The target is an HMA domain-containing protein from Bacteroidota.

Target sequence: MKNIVFAVVCLFGVVTSNAQDKNKKMTFEVDGKCDMCKMRIEKAALNVDGVKYAVWDIPTHQLSLIVDEHKTNAMEIKTALVGVGHDTKELKASQEAYDNVHPCCKYRDDNTDDSEKH

Starting minibinder: SLKLLKEIFRLFEENGYSTYLIRRRDDDDDDDDTYIYRFEGNGKSFMFKYDYDDEDEDDDDEDVLEWIKEDIQQ

Computed backbone of the complex, before any changes:
């Protein structure tokens, strides 16, 4: 029994030995709506050590990055983005972080009709 | 490397973009020689961070340029 379990673990161990790239292109969705959001999102991403290039596309909400995987990963970058109040698909900003976003960047409010009734 | 930075400047200039230096406020030692550039034109803009101390920038420069070209074409 121990030898069989050891052999199975060894087979799966190979999967965890991926080499990390010094330049990796990443693309994922980040919520936002305006040029001020674009500036905030790109600056927050570039403040993460290892992020070299950032463009957040306003129409598609896609953030494209070039990243040194020896220094960071997608989850750390997404954590930084929610820290400045911008949701990703996997992580949502706290209400406090979102409330500190400039009024023109209140991207959650676009799904409400309250402002349009006036 | 400085070579990659010059190629990026040339790439954006050839595609009708203006280049702006964005000043950093972070004083951490790891970022002392780090500069952020913004390229604006054609209703688009892009940001690139350059670290003058990065000795490994010669590695896949062509891949970086190709990925940026793809984003410009988008």
């Amino acid at each position: 029994m121990k030898n069989i379990v050891f052999a199975v673990v060894c087979l799966f161990g190979v999967v965890t030995s991926n080499a990390q790239d010094k330049n990796k292109k990443m693309t994922f969705e980040v919520d936002g709506k305006c040029d001020m959001c674009k500036m905030r999102i790109e600056k927050a991403a570039l403040n993460v050590d290892g992020v070299k290039y950032a463009v957040w596309d306003i129409p598609t909400h896609q953030l494209s990055l070039i990243v040194d995987e020896h220094k960071t990963n997608a989850m750390e970058i997404k954590t930084a983005l929610v820290g400045v109040g911008h949701d990703t698909k996997e992580l949502k900003a706290s209400q406090e972080a979102y409330d500190n976003v400039h009024p023109c960047c209140k991207y959650r409010d676009d799904n409400t009709d309250d402002s349009e009734k006036h | 490397s400085l070579k990659l930075l010059k190629e990026i400047f040339r790439l954006f200039e050839e595609n009708g973009y203006s280049t702006y230096l964005i000043r950093r406020r972070d004083d951490d030692d790891d970022d002392d020689d780090t500069y952020i550039y913004r390229f604006e034109g054609n209703g688009k803009s892009f940001m690139f961070k350059y670290d003058y101390d990065d000795e490994d920038e010669d590695d896949d420069d062509e891949d970086v340029l190709e990925w940026i070209k793809e984003d410009i074409q988008q």

All structures and binding changes described here are computational predictions, not experimental observations.

The first step makes p.Ile36Met, p.Ser45Asp and p.Asp56Tyr in the binder. Ile36 rests on target Leu46, the Ser45 backbone hydrogen-bonds to target Lys38, and Asp56 lies against target Lys22. This variant may well bind less tightly than the starting design, according to the prediction. Asp45 adds a salt bridge to Lys38 but sits near target Glu42, where repulsion may outweigh the gain. Met36 and Tyr56 keep the old contacts, with Met36 also reaching target Asn47. The starting sequence remains the working design.

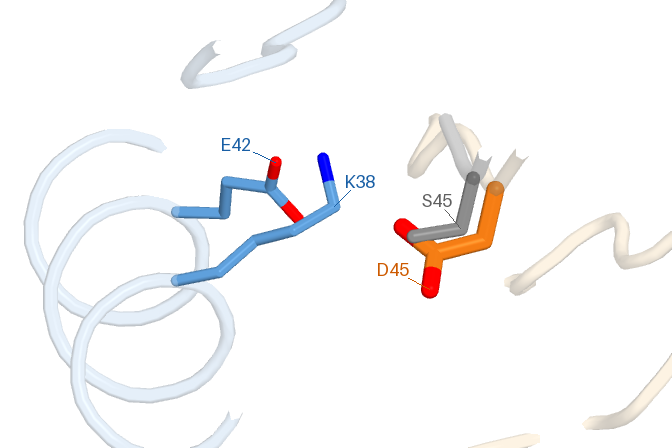
Binder p.Ser45Asp beside target Lys38 and Glu42, with the old side chain gray, the new one orange and target residues blue. Each close-up shows one of several predicted models, with close polar atoms joined by dashes; the text follows the consensus of the predictions, so the two can differ.

Next come p.Ile36Arg, at the contact with target Leu46, and p.Asp71Ala in the second helix, where Asp71 pairs with target Lys25 and hydrogen-bonds to target Tyr53. The pair seems to diminish predicted affinity sharply and is dropped. No reliable bound arrangement emerges. Alanine cannot make those polar bonds and arginine is a poor partner for leucine, so either could be responsible.

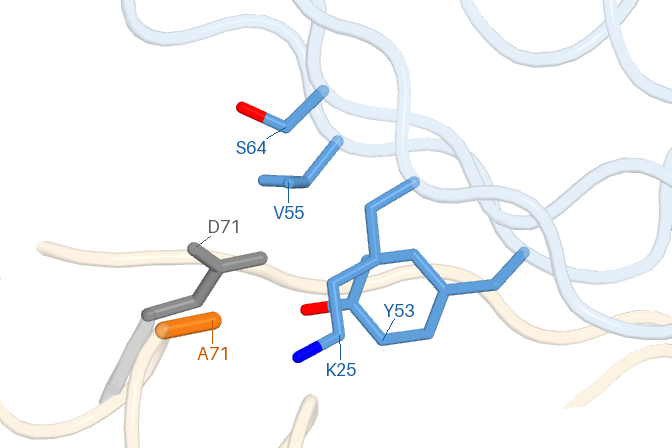
Binder p.Asp71Ala with target Lys25, Tyr53, Val55 and Ser64.

Step 3 combines p.Phe46Met, p.Phe48Tyr and p.Val64Thr. On the third strand, Phe46 touches target Tyr53 and Val55, and Phe48 target Lys52 and Tyr53; helical Val64 meets target Asn23 and Ile66. The computed binding call is about unchanged, and the working design stays. Met46 keeps both partners, Tyr48 keeps Tyr53 and Thr64 keeps Ile66, which suggests that the main hydrophobic packing survives.

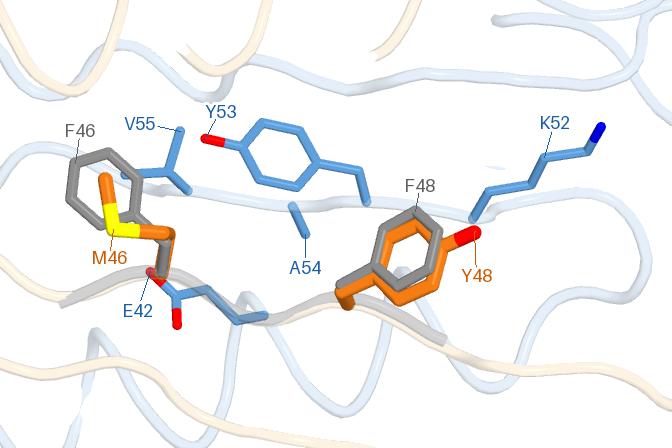
Binder p.Phe46Met and p.Phe48Tyr with target Lys52, Tyr53 and Val55.

Step 4 makes p.Leu2Tyr near the N terminus and p.Asp61Ile in the second helix, neither at a steady target contact. What they do, in the model, is boost binding, and both enter the working design. The new residues make no steady contact either, although binder Asp54 gains a salt bridge to target Lys22. The effect may be indirect, and neither substitution can be credited alone.

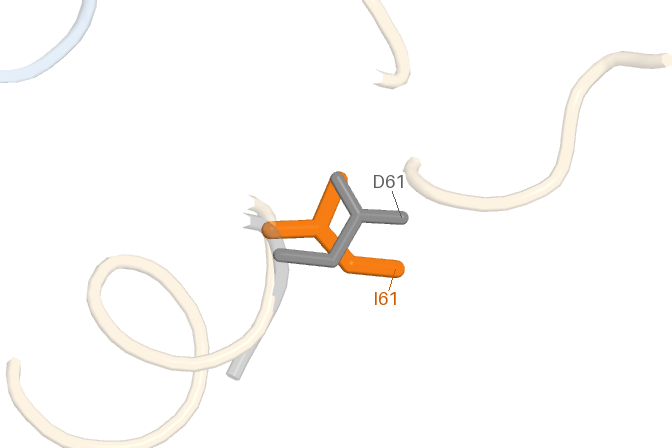
Binder p.Asp61Ile, with no target residue close enough to draw.

Step 5 brings p.Met47Lys, p.Glu57Gln and p.Trp67His. Met47, on the third strand, lies against target helix residues Met39, Glu42, Lys43 and Leu46. Loop residue Glu57 pairs with target Lys52, and helical Trp67 covers target Asn23, Lys24, Lys25 and Ile66. It would seem that the set leaves predicted affinity lower, so it is discarded. Lys47 bridges to Glu42 but loses Met39 and Lys43, Gln57 disengages, and His67 trades some packing for hydrogen bonds. The new polar contacts probably do not repay these losses.

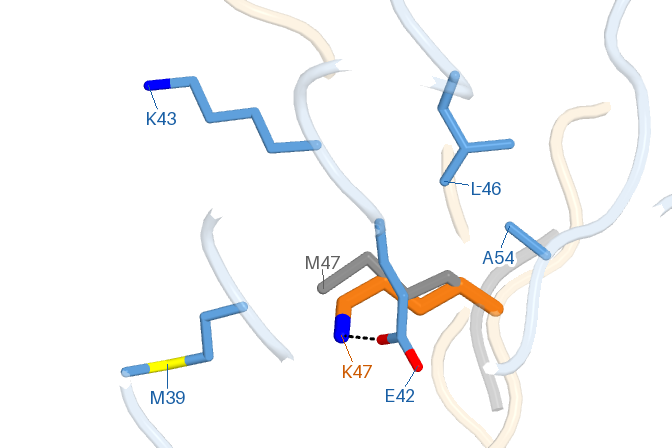
Binder p.Met47Lys with target Met39, Glu42, Lys43 and Leu46.

In step 6, p.Lys3Arg and p.Asp63Ile alter helical positions without steady target contacts, while p.Trp67Phe shrinks the ring lying over target Asn23 to Lys25 and Ile66. The variant is predicted to bind far less tightly than the working design and is not kept. The complex cannot be modelled with confidence, so contacts offer no explanation.

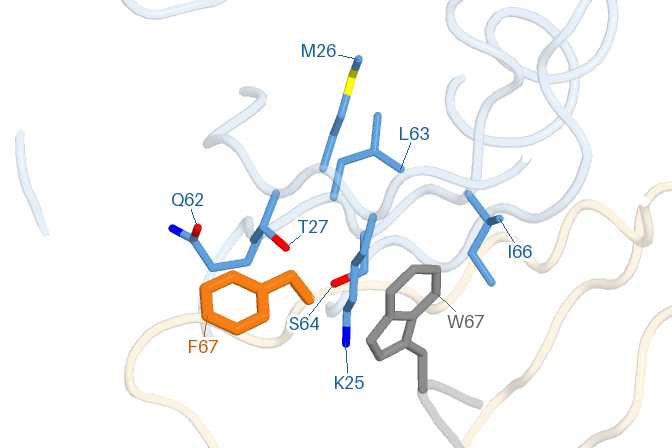
Binder p.Trp67Phe, laid onto the working design's pose, near target Lys25, Ser64 and Ile66.

Step 7 pairs p.Arg25Tyr, at a loop position with no steady partner, with p.Glu70Asp, where Glu70 only grazes target Lys25. These seem to leave predicted affinity about intact and are not adopted. Binder Tyr25 brushes target Asn47 and Asp70 makes no lasting contact, so both positions look peripheral.

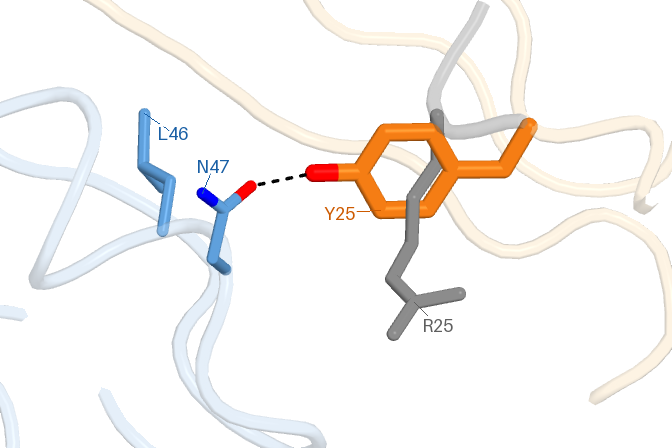
Binder p.Arg25Tyr with target Leu46 and Asn47.

Step 8 replaces two loop acids through p.Asp56Asn and p.Asp59His. Asp56 skims target Lys22, and the Asp59 backbone hydrogen-bonds to target Asn23. The computed call is weakened binding, and the working design stands. Asn56 has no steady partner, His59 hardly reaches Asn23, and binder Trp67 loses target Lys24. Less negative charge may mean less attraction to this lysine-rich stretch.

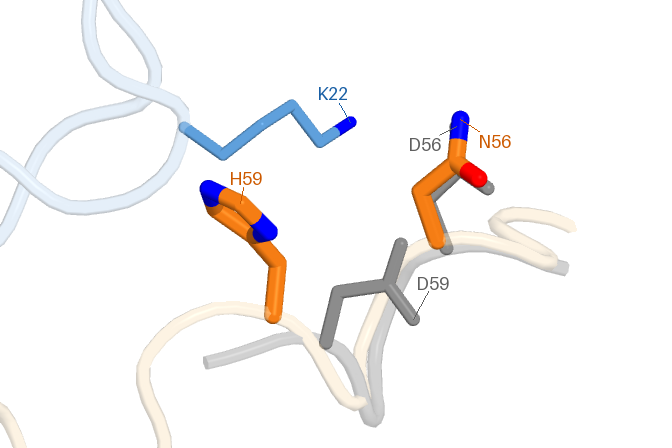
Binder p.Asp59His and p.Asp56Asn with target Lys22.

Step 9 makes p.Met47Ser, where methionine lies along the target helix, and p.Glu57Leu, at the salt bridge to target Lys52. Their effect, basically, is to reduce predicted binding greatly, and both are dropped. Ser47 keeps the backbone hydrogen bond to target Ala54 but none of the packing, while Leu57 touches Lys52 without a matching charge. Backbone pairing apparently needs side-chain support.

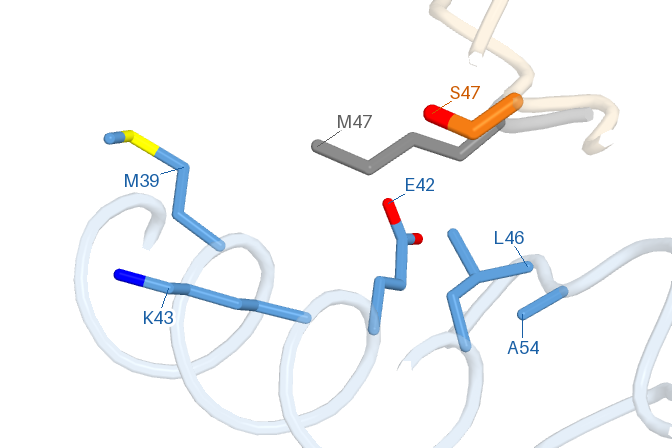
Binder p.Met47Ser with target Met39, Glu42, Lys43, Leu46 and Ala54.

Step 10 tests p.Arg38His and p.Phe46Ile. Arg38, on the second strand, leans on target Met39, and Phe46 on target Tyr53 and Val55. It would seem that the pair leaves modelled affinity much lower, and it is set aside. His38 loses contact, whereas Ile46 keeps both neighbours. Further off, binder Trp67 changes partners and binder Asp71 loses its bridge to target Lys25, hinting at a wider shift of the interface.

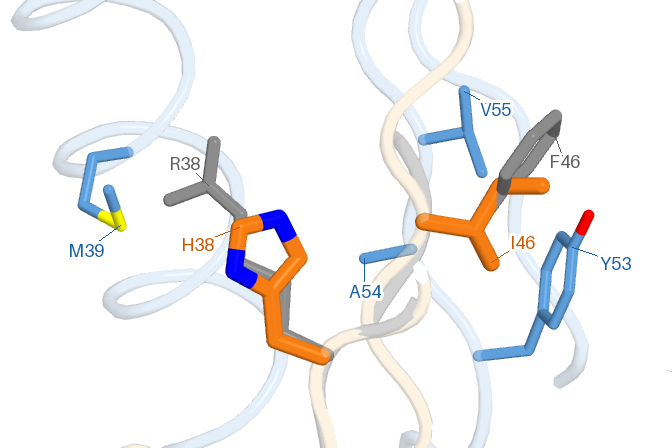
Binder p.Phe46Ile and p.Arg38His with target Met39, Tyr53 and Val55.

Step 11 combines p.Glu57Val, p.Ile68Leu and p.Glu70Ile. Glu57 pairs with target Lys52, Ile68 sits against target Tyr53 and Ile66, and Glu70 grazes target Lys25. Taken as a whole, the variant is expected to bind far less tightly than the working design, which stays. Leu68 keeps its partners and Ile70 has none, while Val57 gives up the salt bridge and just reaches target Lys22. That lost charge pair is a plausible contributor, as is binder Asp60 now lying near target Asp21.

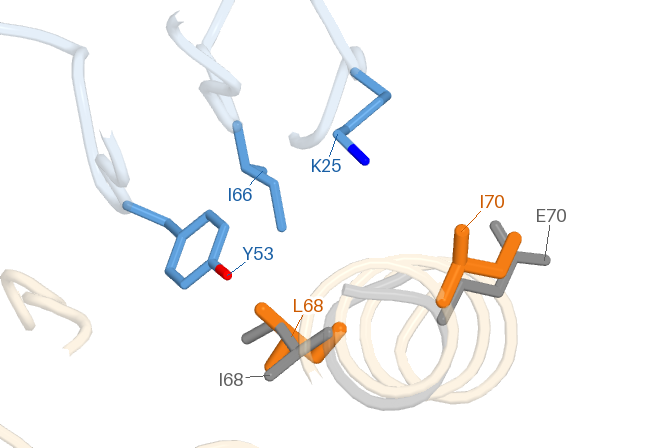
Binder p.Ile68Leu and p.Glu70Ile with target Lys25, Tyr53 and Ile66.

Step 12 makes p.Ile36Leu and p.Phe48Trp at strand positions facing target Leu46 and Tyr53, respectively. Together they seem to diminish computed affinity severely and are not kept. Both contacts persist, but binder Glu57, Asp59 and Trp67 lose their links to target Lys52, Asn23 and Lys24. The bulkier indole may displace nearby parts of the interface, though its effect is not isolated.

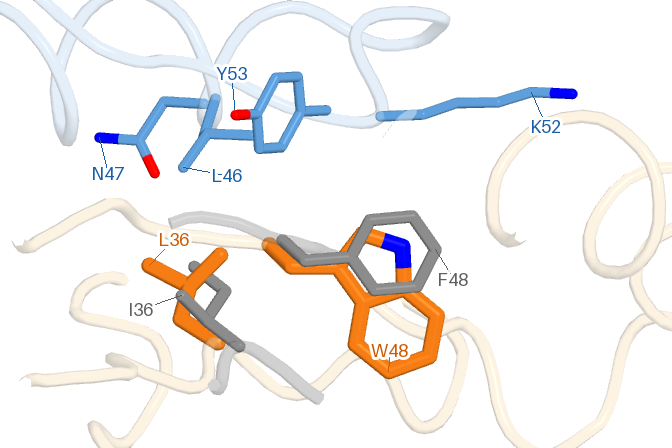
Binder p.Phe48Trp and p.Ile36Leu with target Leu46, Asn47, Lys52 and Tyr53.

Step 13 brings p.Asp59Glu, p.Ile61Asp and p.Glu66Arg. Of the old residues, only Asp59 has a steady contact, its backbone bond to target Asn23. The predicted call is roughly unchanged binding, so the working design is retained. None of the new residues engages the target steadily. That backbone bond therefore looks dispensable, and the return to Asp61 hints that isoleucine is not essential there.

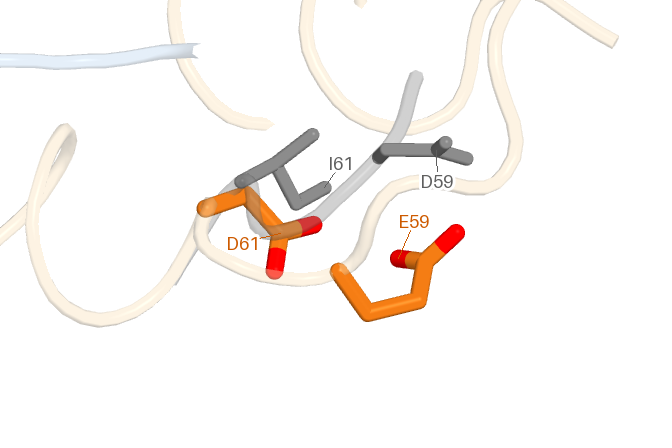
Binder p.Asp59Glu and p.Ile61Asp, with no target residue near enough to show.

Step 14 makes p.Ile8Val in the first helix, p.Arg23Glu on the first strand and p.Asp51Asn on the third. None of the old residues has a steady target partner. What the trio does is boost predicted binding, and all three join the working design. Glu23 forms a salt bridge with target Lys43, while Val8 and Asn51 make no lasting contact. Reversing the charge opposite a lysine is the likeliest explanation, but it is not tested separately.

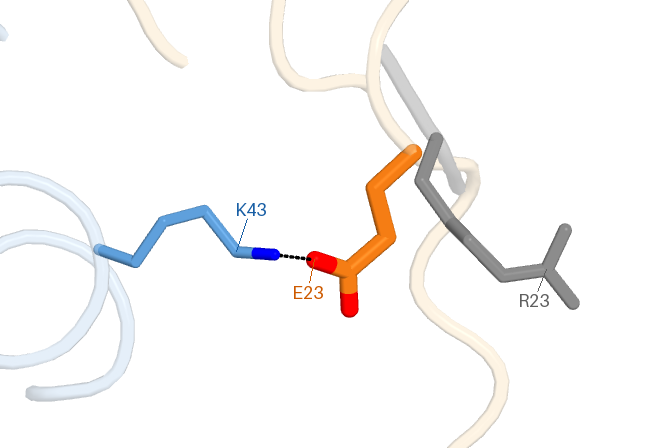
Binder p.Arg23Glu with target Lys43.

Step 15 pairs p.Arg25Phe with p.Phe48Leu. Binder Arg25 now hydrogen-bonds to target Asn47, and Phe48 rests on target Tyr53. It would seem that predicted affinity stays about where it was, and neither is adopted. Phe25 only brushes Asn47, and Leu48 lightly meets target Lys52 and Tyr53. Binder Asp56 takes over the bridge to target Lys22 from Asp54, so the acidic loop may be adjusting to compensate.

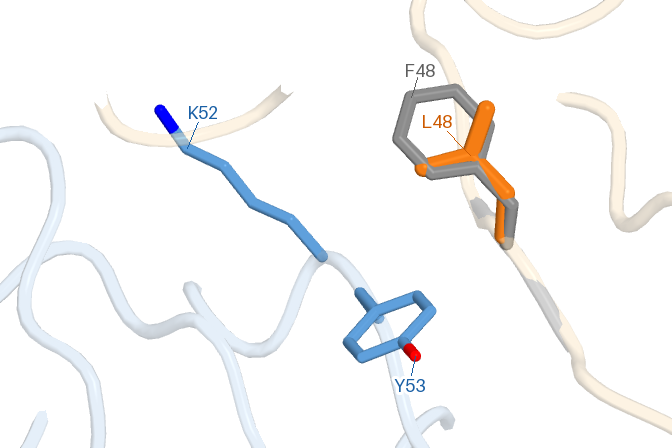
Binder p.Phe48Leu with target Lys52 and Tyr53.

Step 16 makes p.Phe48Met, again opposite target Tyr53, and p.Asp59Arg, at the backbone bond to target Asn23. By the prediction, this variant may well bind far less tightly than the working design, and it is dropped. Both new residues make only glancing contacts, and binder Asp54, Asp60 and Trp67 each lose an interaction. Since Leu48 and Glu59 are tolerated in other variants, a positive charge near the target's lysines is the stronger suspect.

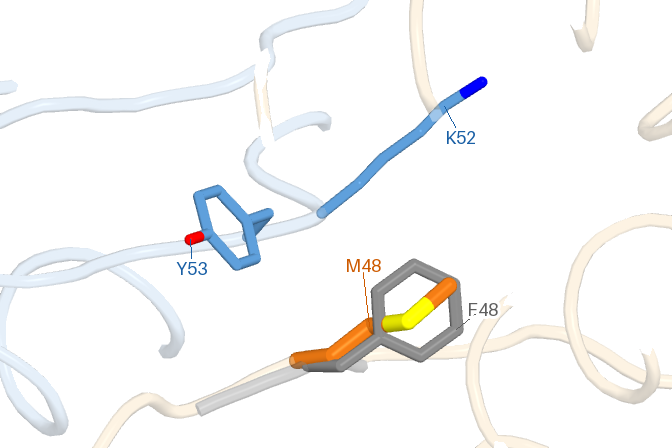
Binder p.Phe48Met with target Lys52 and Tyr53.

Step 17 combines p.Tyr17Phe, at a loop position without steady contacts, with p.Trp67Phe, over target Asn23 to Lys25 and Ile66. The pair seems to diminish modelled affinity and is not kept. Phe67 holds Lys25 and Ile66 but no longer covers Asn23 or Lys24. A need for the larger ring would also fit steps 5 and 6.

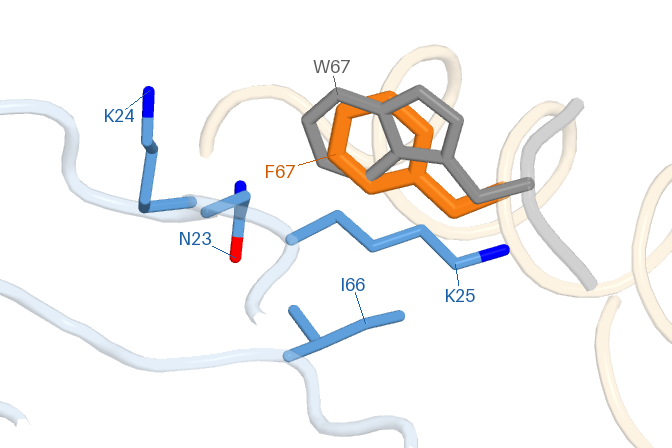
Binder p.Trp67Phe with target Asn23, Lys24, Lys25 and Ile66.

Step 18 brings p.Met47Trp, p.Glu57Tyr and p.Val64Lys. Met47 touches target Met39, Glu42 and Leu46, Glu57 pairs with target Lys52, and Val64 meets target Asn23 and Ile66. What these do is reduce predicted binding steeply, and they are discarded. Trp47 still lies on the helix and hydrogen-bonds to Glu42, but binder Glu23 loses its bridge to target Lys43. Tyr57 cannot form a salt bridge, and Lys64 puts a like charge beside Lys52, so poorer electrostatics probably contribute.

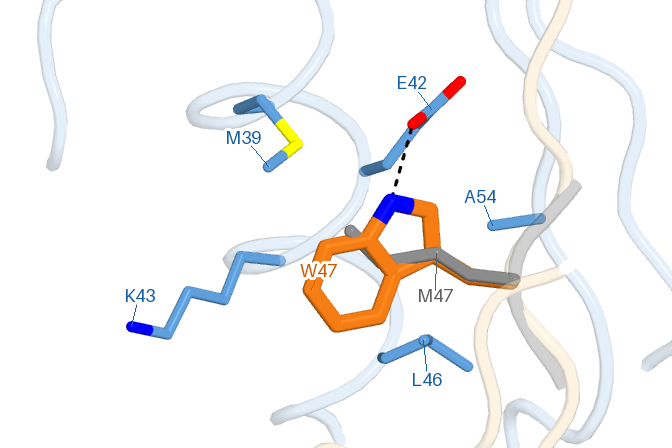
Binder p.Met47Trp with target Met39, Glu42, Lys43 and Leu46.

The best design overall is the working design from step 14, carrying p.Leu2Tyr, p.Ile8Val, p.Arg23Glu, p.Asp51Asn and p.Asp61Ile. It is predicted to bind far better than the start, with a confidently modelled interface.

Final sequence: SYKLLKEVFRLFEENGYSTYLIERRDDDDDDDDTYIYRFEGNGKSFMFKYNYDDEDEDDDIEDVLEWIKEDIQQ

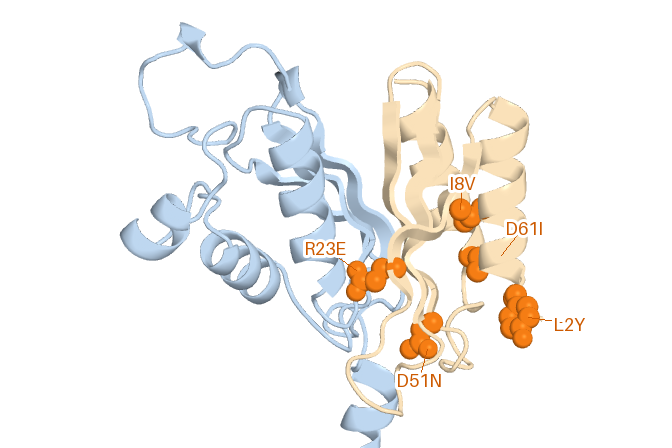
The final complex, with the target pale blue, the binder pale orange and side chains that differ from the start as orange spheres.

The predictions favor a binder whose third strand pairs with the target's strand, through backbone bonds from Met47 to target Ala54 and from Lys49 to target Lys52. Binder Lys49 also hydrogen-bonds to the target backbone at Leu46, Val48 and Val51. Around this pairing they favor hydrophobic binder side chains: Met47 and Ile36 against the target helix, Phe46, Phe48 and Ile68 around target Tyr53, and the broad Trp67 ring over target Asn23 to Lys25 and Ile66. Methionine at binder position 46, tyrosine or leucine at 48 and threonine at 64 appear tolerated.

They also favor acids facing the target's lysines: binder Glu23 at Lys43, Asp54 at Lys22 and Lys71, Glu57 at Lys52 and Asp71 at Lys25. Variants fare worse when they replace binder Met47, Glu57 or Asp71, shorten Arg38, shrink Trp67, put tryptophan at 48, or add positive charge at 59 or 64. Because every step changes several residues, each of these preferences remains an inference.